User: A phenylalanine on one helix of the target meets two VH loops of an antibody Fv. The target is a DUF3310 protein of unknown function from Peptostreptococcus, possibly just one domain of it.

Target: MDKKIDSIRPNYYNDSKISPFDVIDDWQLDFYAGSILKYLKRAGKKPGEDRLKDLRKVKTYIDKMIDLEVSKSK

Starting design: VH: QVQLLESGGKLVKPGGSLRLSCAASGFNFSRFPMIWIRQAPGKGLEWISYITANGGITIYADSLMGRFTISRDNAKNSLYLQMNSLRTEDTAVYYCARTIEEFDDDEDRLIDEIHWGQGTLVTVSS VL: DIVMTQSPLSLPVTPGEPASISCRSSQSIVDSSDYTYLEWYLQKPGQSPQLLIYLVSNRASGVPDRFSGSGSGTDFTLKISRVEAEDAGVYYCMQSRYVPYTFGGGTKVEIK

Folding the sequences together gives this model.
Amino acid sequence: MDKKIDSIRPNYYNDSKISPFDVIDDWQLDFYAGSILKYLKRAGKKPGEDRLKDLRKVKTYIDKMIDLEVSKSK
Amino acid sequence: QVQLLESGGKLVKPGGSLRLSCAASGFNFSRFPMIWIRQAPGKGLEWISYITANGGITIYADSLMGRFTISRDNAKNSLYLQMNSLRTEDTAVYYCARTIEEFDDDEDRLIDEIHWGQGTLVTVSS
Amino acid sequence: DIVMTQSPLSLPVTPGEPASISCRSSQSIVDSSDYTYLEWYLQKPGQSPQLLIYLVSNRASGVPDRFSGSGSGTDFTLKISRVEAEDAGVYYCMQSRYVPYTFGGGTKVEIK
């Protein structure tokens, strides 16, 4: 396991045994789903960052995933 | 550092087939959706196909009439376009491109960029 | 599909003069978070398209501040405050809100 990428990431992602980046790699999440997980993990934990702002970023990516599913059924 | 390199463009006869490849590097290819865009000589840009990161959703421009197939091999960091029943109007430079919607690390704004390859020329002529 | 309509189709400009290009979408390209997915590209002769502006008004990295974008609803504008020789080429607007992504027909800017 190579942790070089994790060493440059803010520690509000690494405050537990399993980081969101570990889950992203293990579950092979795509960019949208990985971003959702990242922002959920840090919501309300980044200094100076409003929790609501992170939740709105999650909403943005979820809505994009829904839009793609809707376009598939056409 | 994002690099996309298309290959396989050449002269083919009408009714022929051709497969284009796009080699990706400088990013985690398997995490991102990809698109093909083409430009006929002296004409504007035309989106032609979209594929999700895992390949589960593929979408095509109606103008292709089912003749083209987008695919990817994430183990090889490669995107493909299989073109069948080629017509003279398919003559174009074909670009692969990566789409991205990414929030800045400072998180003040969303970045919405498309990263383009260099293109490969397909000529369909008798 | 969303139709993107550009005007003018051709724009001869004297060096040092301003230029303005308009783009209209056939329907809203705004998401539920109020992001408007409008991009501007410049394609110089013999090159692939180069991103200038994303999300209506944000300059891409390395793009000079003489380029600015604006607009709301379905009407968008790209402005070049003082056109330089290297600005010659074809400008495209593009929407990336809905697949299929669609481009305007292009505006050829010529330096006279």

How should I read what follows?

Reply: All structures and outcomes here are computed, with each design judged at its predicted interface; nothing is measured. Numbering is sequential along each chain. Binder residues carry VH or VL, and all others, like that phenylalanine, Phe31, are the target's.

User: The first trial is VH Ala53Gly + VL Ser96Ala. The alanine, in CDR-H2, grazes Asp30, and the serine, in CDR-L3, has no steady contact. Is binding tighter or looser than at the start?

Reply: Far looser, by prediction. The variant cannot be placed reliably on the target, and neither substitution can be singled out. The starting design remains the best design so far.

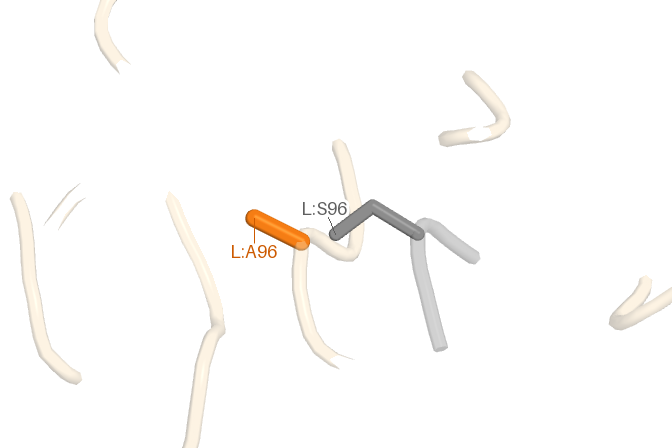
VL Ser96Ala has no target residue near enough to draw; in these close-ups, old side chains are gray, new ones orange and target residues blue. Dashes in these pictures mark polar contacts in a single prediction; a bond that most other predictions lack is treated as absent in the text.

User: Judge VH Glu107Ser, at a CDR-H3 glutamate with no lasting target contact. Does binding drop?

Reply: Yes, predicted binding drops, and the docking becomes uncertain. Arg42, Lys46 and Lys57 lie nearby, so the negative charge may help even without a direct bond. The glutamate stays.

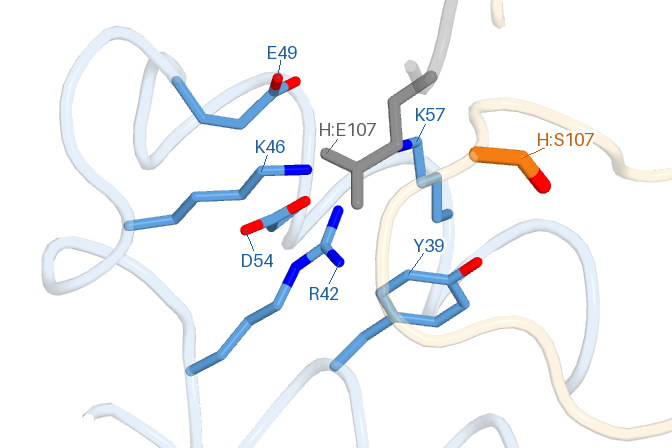
VH Glu107Ser is shown with target Tyr39, Arg42, Lys46, Glu49, Asp54 and Lys57.

User: Next is VH Arg31Trp + VL Pro100Arg. The CDR-H1 arginine forms a salt bridge with Asp25, hydrogen-bonds to the backbones of Leu29 and Phe31, and rests against Gln28, Asp30 and Phe31. The CDR-L3 proline has no steady partner. Does this raise, lower or preserve binding?

Reply: It raises predicted binding, making this the best design so far. The contacts don't explain why. The tryptophan keeps only the backbone bond to Phe31, the new arginine finds no partner, and VH Glu101 stops packing against Tyr32. Both substitutions carry forward.

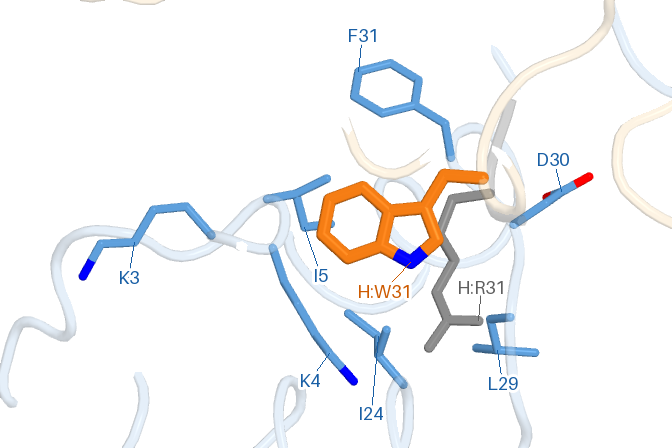
VH Arg31Trp is shown with target residues including Ile24, Leu29, Asp30 and Phe31.

User: VH Tyr50, in CDR-H2, lies against Leu68. Could VH Tyr50Trp weaken the interaction?

Reply: Yes, it likely weakens it, so the tyrosine stays. Tryptophan still meets Leu68, and VL even gains contacts with Lys64 and Ser71, so the contacts give no clear reason. The larger ring may simply fit less well.

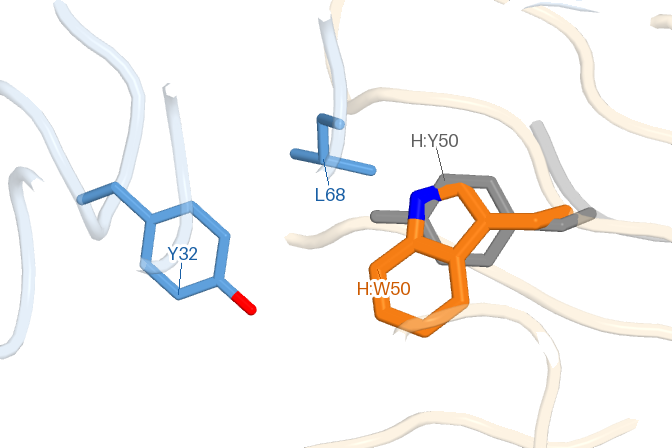
VH Tyr50Trp is shown with target Tyr32 and Leu68.

User: VH Ile59, also in CDR-H2, leans on Ser71. After VH Ile59Asp, does binding go down?

Reply: Yes, predicted binding goes down sharply. The aspartate makes no steady contact, the binder shifts, and VL Ser33 loses its hydrogen bond to Thr60. A short, charged side chain probably cannot replace the nonpolar packing, so isoleucine stays.

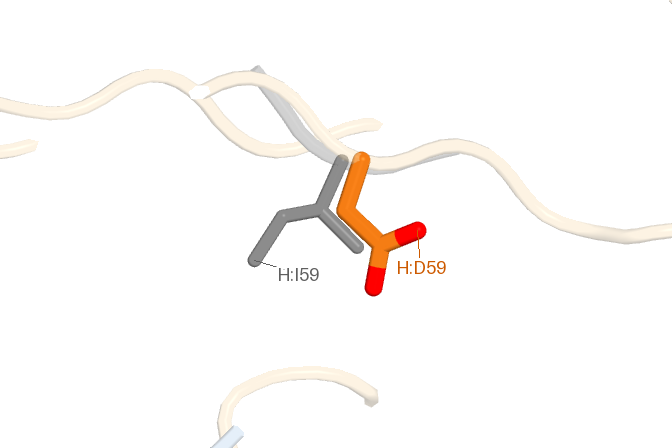
VH Ile59Asp is shown with the old binder laid onto the variant's pose and no target residue near enough to draw.

User: In CDR-H3, VH Phe103 nestles among Tyr39, Lys57, Thr60 and Tyr61, while VL Tyr35, in CDR-L1, brushes Thr60. Is VH Phe103Arg + VL Tyr35Pro likely to strengthen binding?

Reply: No, it probably weakens it greatly, and no dependable complex emerges. Arginine would put positive charge beside Lys57, and proline could distort CDR-L1. Either might be responsible, and neither is kept.

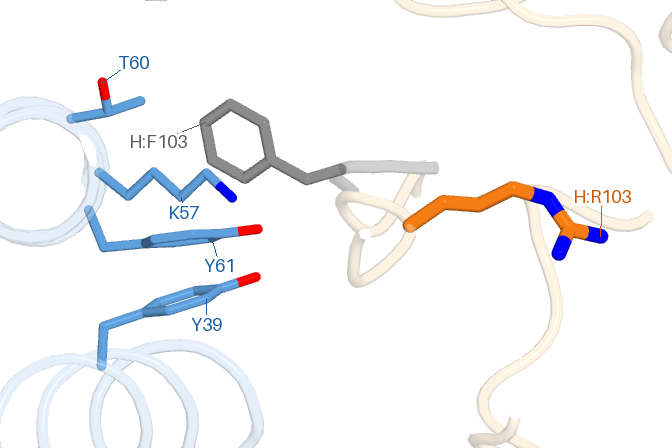
VH Phe103Arg is shown with target Tyr39, Lys57, Thr60 and Tyr61.

User: Now take VH Trp31Arg + VH Thr52Ser + VL Asp34Gly + VL Arg100Pro. The tryptophan has its backbone bond to Phe31, the CDR-H2 threonine touches Leu68, and the VL residues have no steady contacts. Is binding tighter or looser than in the best design so far?

Reply: Much looser in the prediction, with the binder's placement left uncertain. This undoes the earlier successful pair, removes a methyl group beside Leu68 and may loosen CDR-L1. The effects can't be separated, and all are dropped.

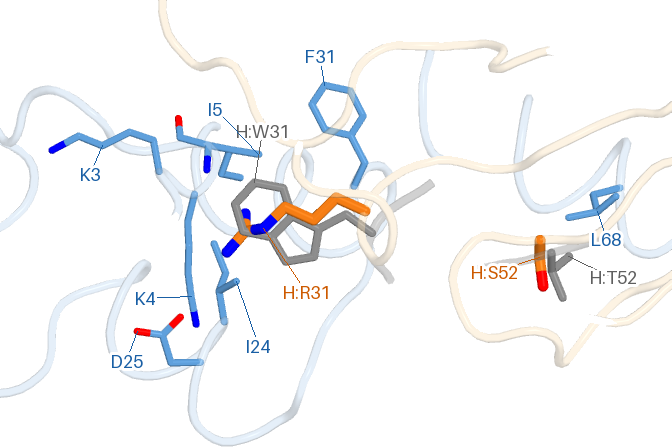
VH Trp31Arg and VH Thr52Ser are laid onto the earlier design's pose, with target residues including Ile24, Asp25, Phe31 and Leu68.

User: Judge VH Ala53Gly alone, where the alanine only grazes Asp30. Does binding drop?

Reply: No, predicted binding climbs, and this becomes the best design so far. The backbones of VH Gly53 and VH Asn54 hydrogen-bond to Asp30, and VH Trp31 gains packing against Asp30 and Gly34. Losing the methyl probably lets the loop come closer. The first trial's loss may therefore reflect VL Ser96Ala, or the different background.

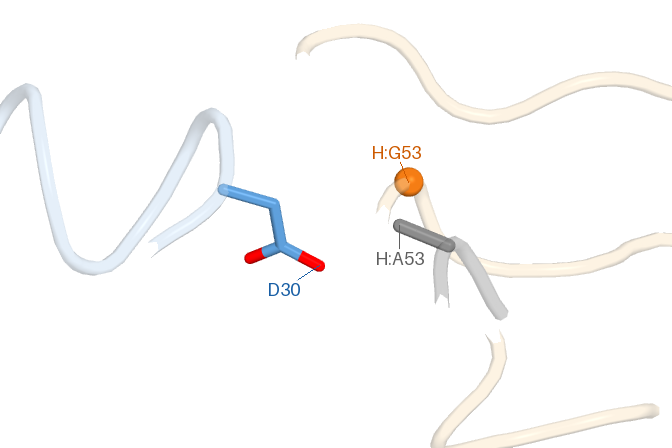
VH Ala53Gly is shown with target Asp30.

User: VH Trp31 now lies against Ile24, Asp30, Phe31 and Gly34, and keeps its backbone bond. Does VH Trp31Arg alone raise, lower or preserve binding?

Reply: It lowers predicted binding. Arginine regains the Asp25 salt bridge and the Leu29 backbone bond, but gives up packing against Ile24, Phe31 and Gly34. VH Gly53 and VH Asn54 also lose their bonds to Asp30. A broad ring seems to suit this patch better than a salt bridge does, so tryptophan stays.

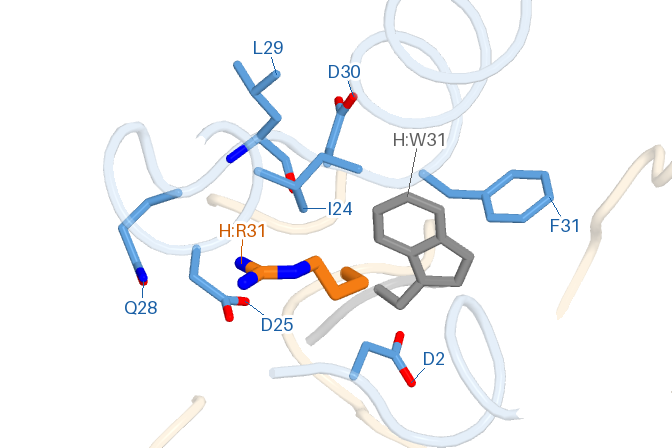
VH Trp31Arg is shown with target residues including Ile24, Asp25, Leu29, Asp30 and Phe31.

User: VH Glu107 still has no steady contact. Could VH Glu107Asp weaken the interaction?

Reply: Unlikely; predicted binding stays similar, and the glutamate is retained. The aspartate has no steady partner either, though neighbouring VH Asp108 now touches Lys57. Together with the serine result, this suggests that charge matters here more than length.

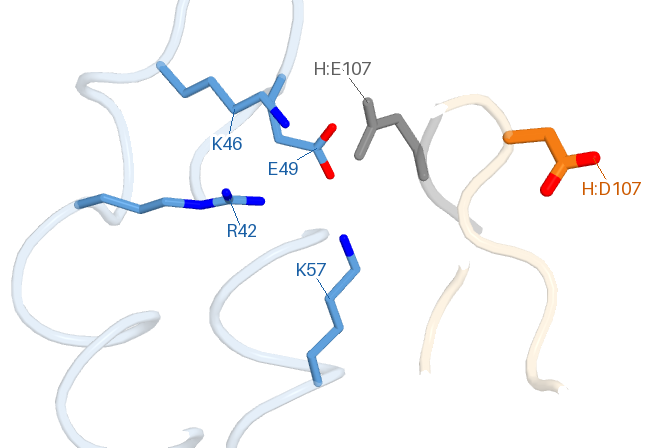
VH Glu107Asp is shown with target Arg42, Lys46, Glu49 and Lys57.

User: Consider VH Thr58Ile + VH Ile100Val + VL Ile29Leu + VL Ser32Gly. Of the old residues, only the CDR-L1 serine has steady contacts at this point, hydrogen-bonding to Lys59 and Asp63. Does binding go down?

Reply: No, predicted binding goes up, and all four join the best design so far. VH Val100, in CDR-H3, settles against Phe31, and VL Gly32 holds Lys59 through its backbone, without the Asp63 bond. The other two make no steady contact, and VH Glu101 loses packing against Tyr32. A closer fit at Phe31 may help, but no substitution is isolated.

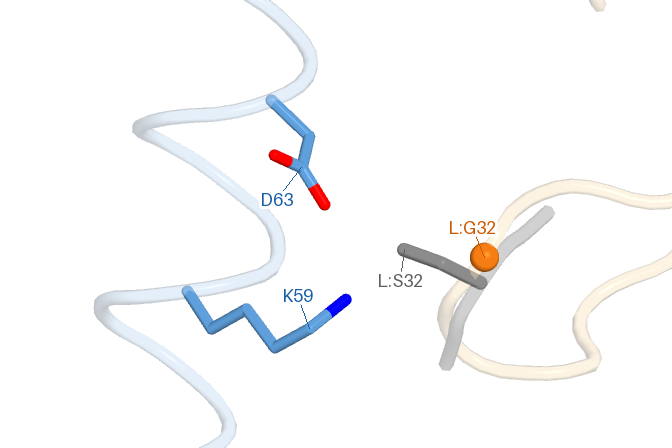
VL Ser32Gly is shown with target Lys59 and Asp63.

User: VH Ile59 touches Ser71 and Lys72, VH Glu102 touches Phe31, VL Ser33 hydrogen-bonds to Thr60, and VL Val99 meets Leu68. Is VH Ile59Pro + VH Glu102Lys + VL Ser33Val + VL Val99Ile likely to strengthen binding?

Reply: No, a large loss is predicted, with no trustworthy docking. Proline may distort the backbone, lysine reverses a charge near a basic surface, and valine lacks the hydroxyl for Thr60. Any of these could contribute, and the set is discarded.

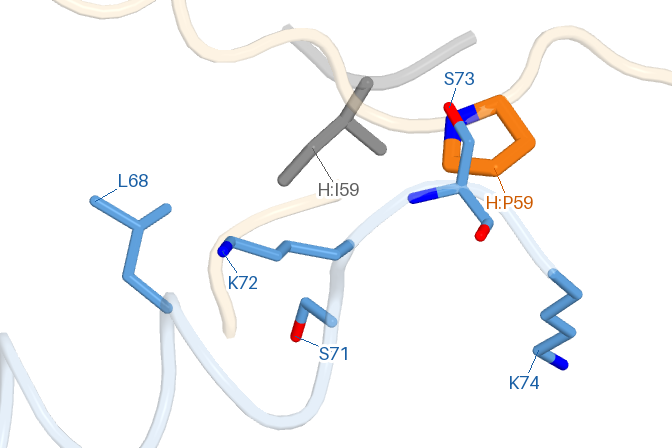
VH Ile59Pro is laid onto the earlier design's pose, with target Leu68, Ser71, Lys72, Ser73 and Lys74.

User: VH Gly53 bonds to Asp30, and VH Asp105, in CDR-H3, forms salt bridges with Arg42, Lys46 and Lys57. With VH Gly53Phe + VH Asp105Arg, is binding tighter or looser?

Reply: Far looser, as modelled, and the variant finds no convincing position. Phenylalanine probably crowds a spot where even alanine does worse than glycine, while arginine would face a cluster of like charges. Their shares are unknown, and neither carries forward.

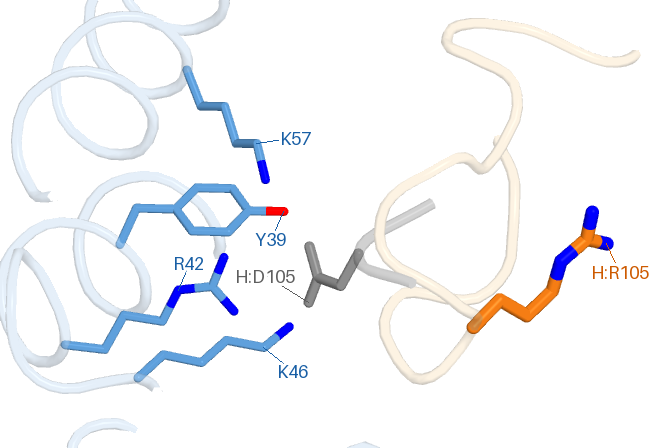
VH Asp105Arg is laid onto the earlier design's pose, with target Tyr39, Arg42, Lys46 and Lys57.

User: Judge VH Tyr50Asn, with the tyrosine still against Leu68. Does binding drop?

Reply: Yes, it is expected to drop. Asparagine hardly reaches Leu68, and the binder shifts. New contacts form with Leu29, Leu68 and Glu69, but VH Asn54 loses its Gln28 bond and Asp30 packing, and VH Ile59 leaves Lys72. Since tryptophan also does worse, tyrosine's size seems to fit, and it stays.

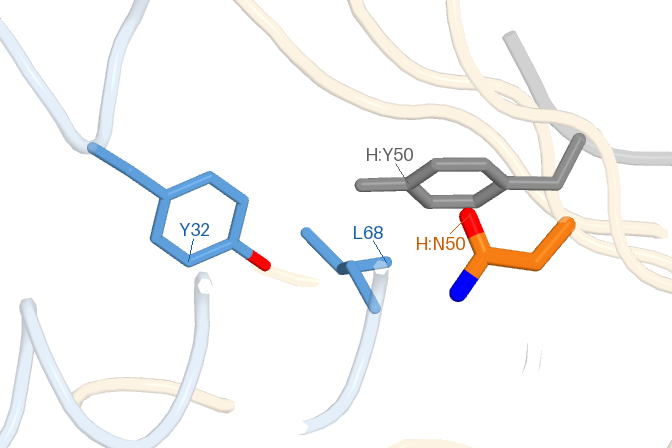
VH Tyr50Asn is shown with target Tyr32 and Leu68.

User: Take VH Tyr50Phe + VH Asp108Trp + VL Gly32Ala + VL Arg100Ser. The tyrosine meets Leu68, and the aspartate pairs with Lys53 and Lys57, close to the like-charged Glu49. The glycine bonds to Lys59, and the arginine to the Ser71 backbone, near Lys74. Does this raise, lower or preserve binding?

Reply: It lowers predicted binding greatly, so none is kept. The binder shifts, with VH Phe50 against Tyr32 and Leu68, and VH Trp108 against Phe31. VL Ala32 only skims Lys59 and Asp63, and VL Ser100 has no steady contact. VH Asp105 gains a salt bridge to Lys38, but VH Phe103 leaves Lys57 and Tyr61. Losing the VH Asp108 salt bridges may unseat CDR-H3, though this trial cannot isolate that.

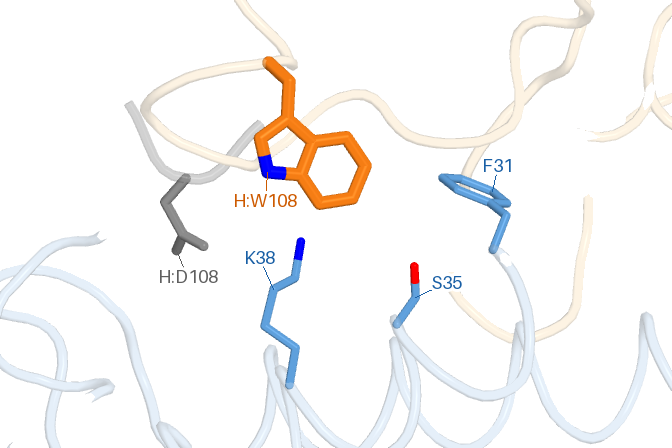
VH Asp108Trp is shown with the old binder laid onto the variant's pose, beside target Phe31, Ser35 and Lys38.

User: Which design comes out best overall?

Reply: The one carrying VH Arg31Trp + VH Ala53Gly + VH Thr58Ile + VH Ile100Val + VL Ile29Leu + VL Ser32Gly + VL Pro100Arg. It is predicted to bind far better than the start, with a confidently modelled interface.

Final design: VH: QVQLLESGGKLVKPGGSLRLSCAASGFNFSWFPMIWIRQAPGKGLEWISYITGNGGIIIYADSLMGRFTISRDNAKNSLYLQMNSLRTEDTAVYYCARTVEEFDDDEDRLIDEIHWGQGTLVTVSS VL: DIVMTQSPLSLPVTPGEPASISCRSSQSLVDGSDYTYLEWYLQKPGQSPQLLIYLVSNRASGVPDRFSGSGSGTDFTLKISRVEAEDAGVYYCMQSRYVRYTFGGGTKVEIK

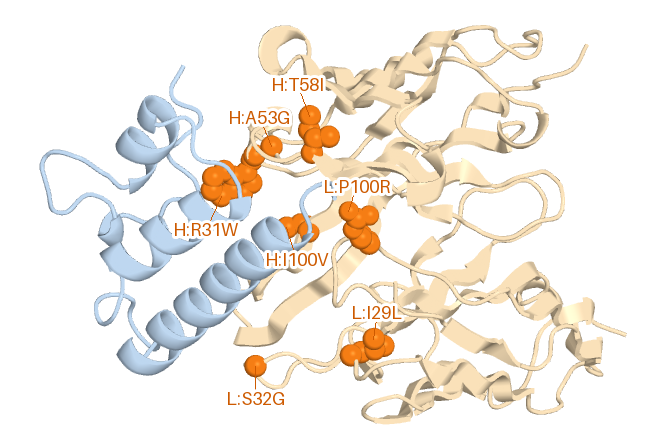
The whole final complex shows the target in pale blue, the binder in pale orange and side chains that differ from the start as orange spheres.

User: What does this target want from a binder?

Reply: Around Phe31, the predictions favor a broad ring at VH 31 and glycine at VH 53, which appears to let CDR-H2 reach Asp30. VH Phe32, VH Val100 and VH Glu102 also touch Phe31. Along Leu68, Ser71 and Lys72, they favor tyrosine at VH 50 and nonpolar packing at VH 59.

They also favor an acidic CDR-H3. VH Glu101 pairs with Lys64, VH Asp105 and VH Asp108 meet the basic patch of Arg42, Lys46, Lys53 and Lys57, and either acid serves at VH 107. VH Phe103 lies against Lys57, Thr60 and Tyr61, while VL Gly32, VL Ser33 and VL Arg97 hold Lys59, Thr60 and Asp67, respectively.

Single substitutions argue against arginine at VH 31, tryptophan or asparagine at VH 50, aspartate at VH 59 and serine at VH 107. On the weaker evidence of combined substitutions, avoid bulk at VH 53, new prolines at the interface and positive charge in CDR-H3.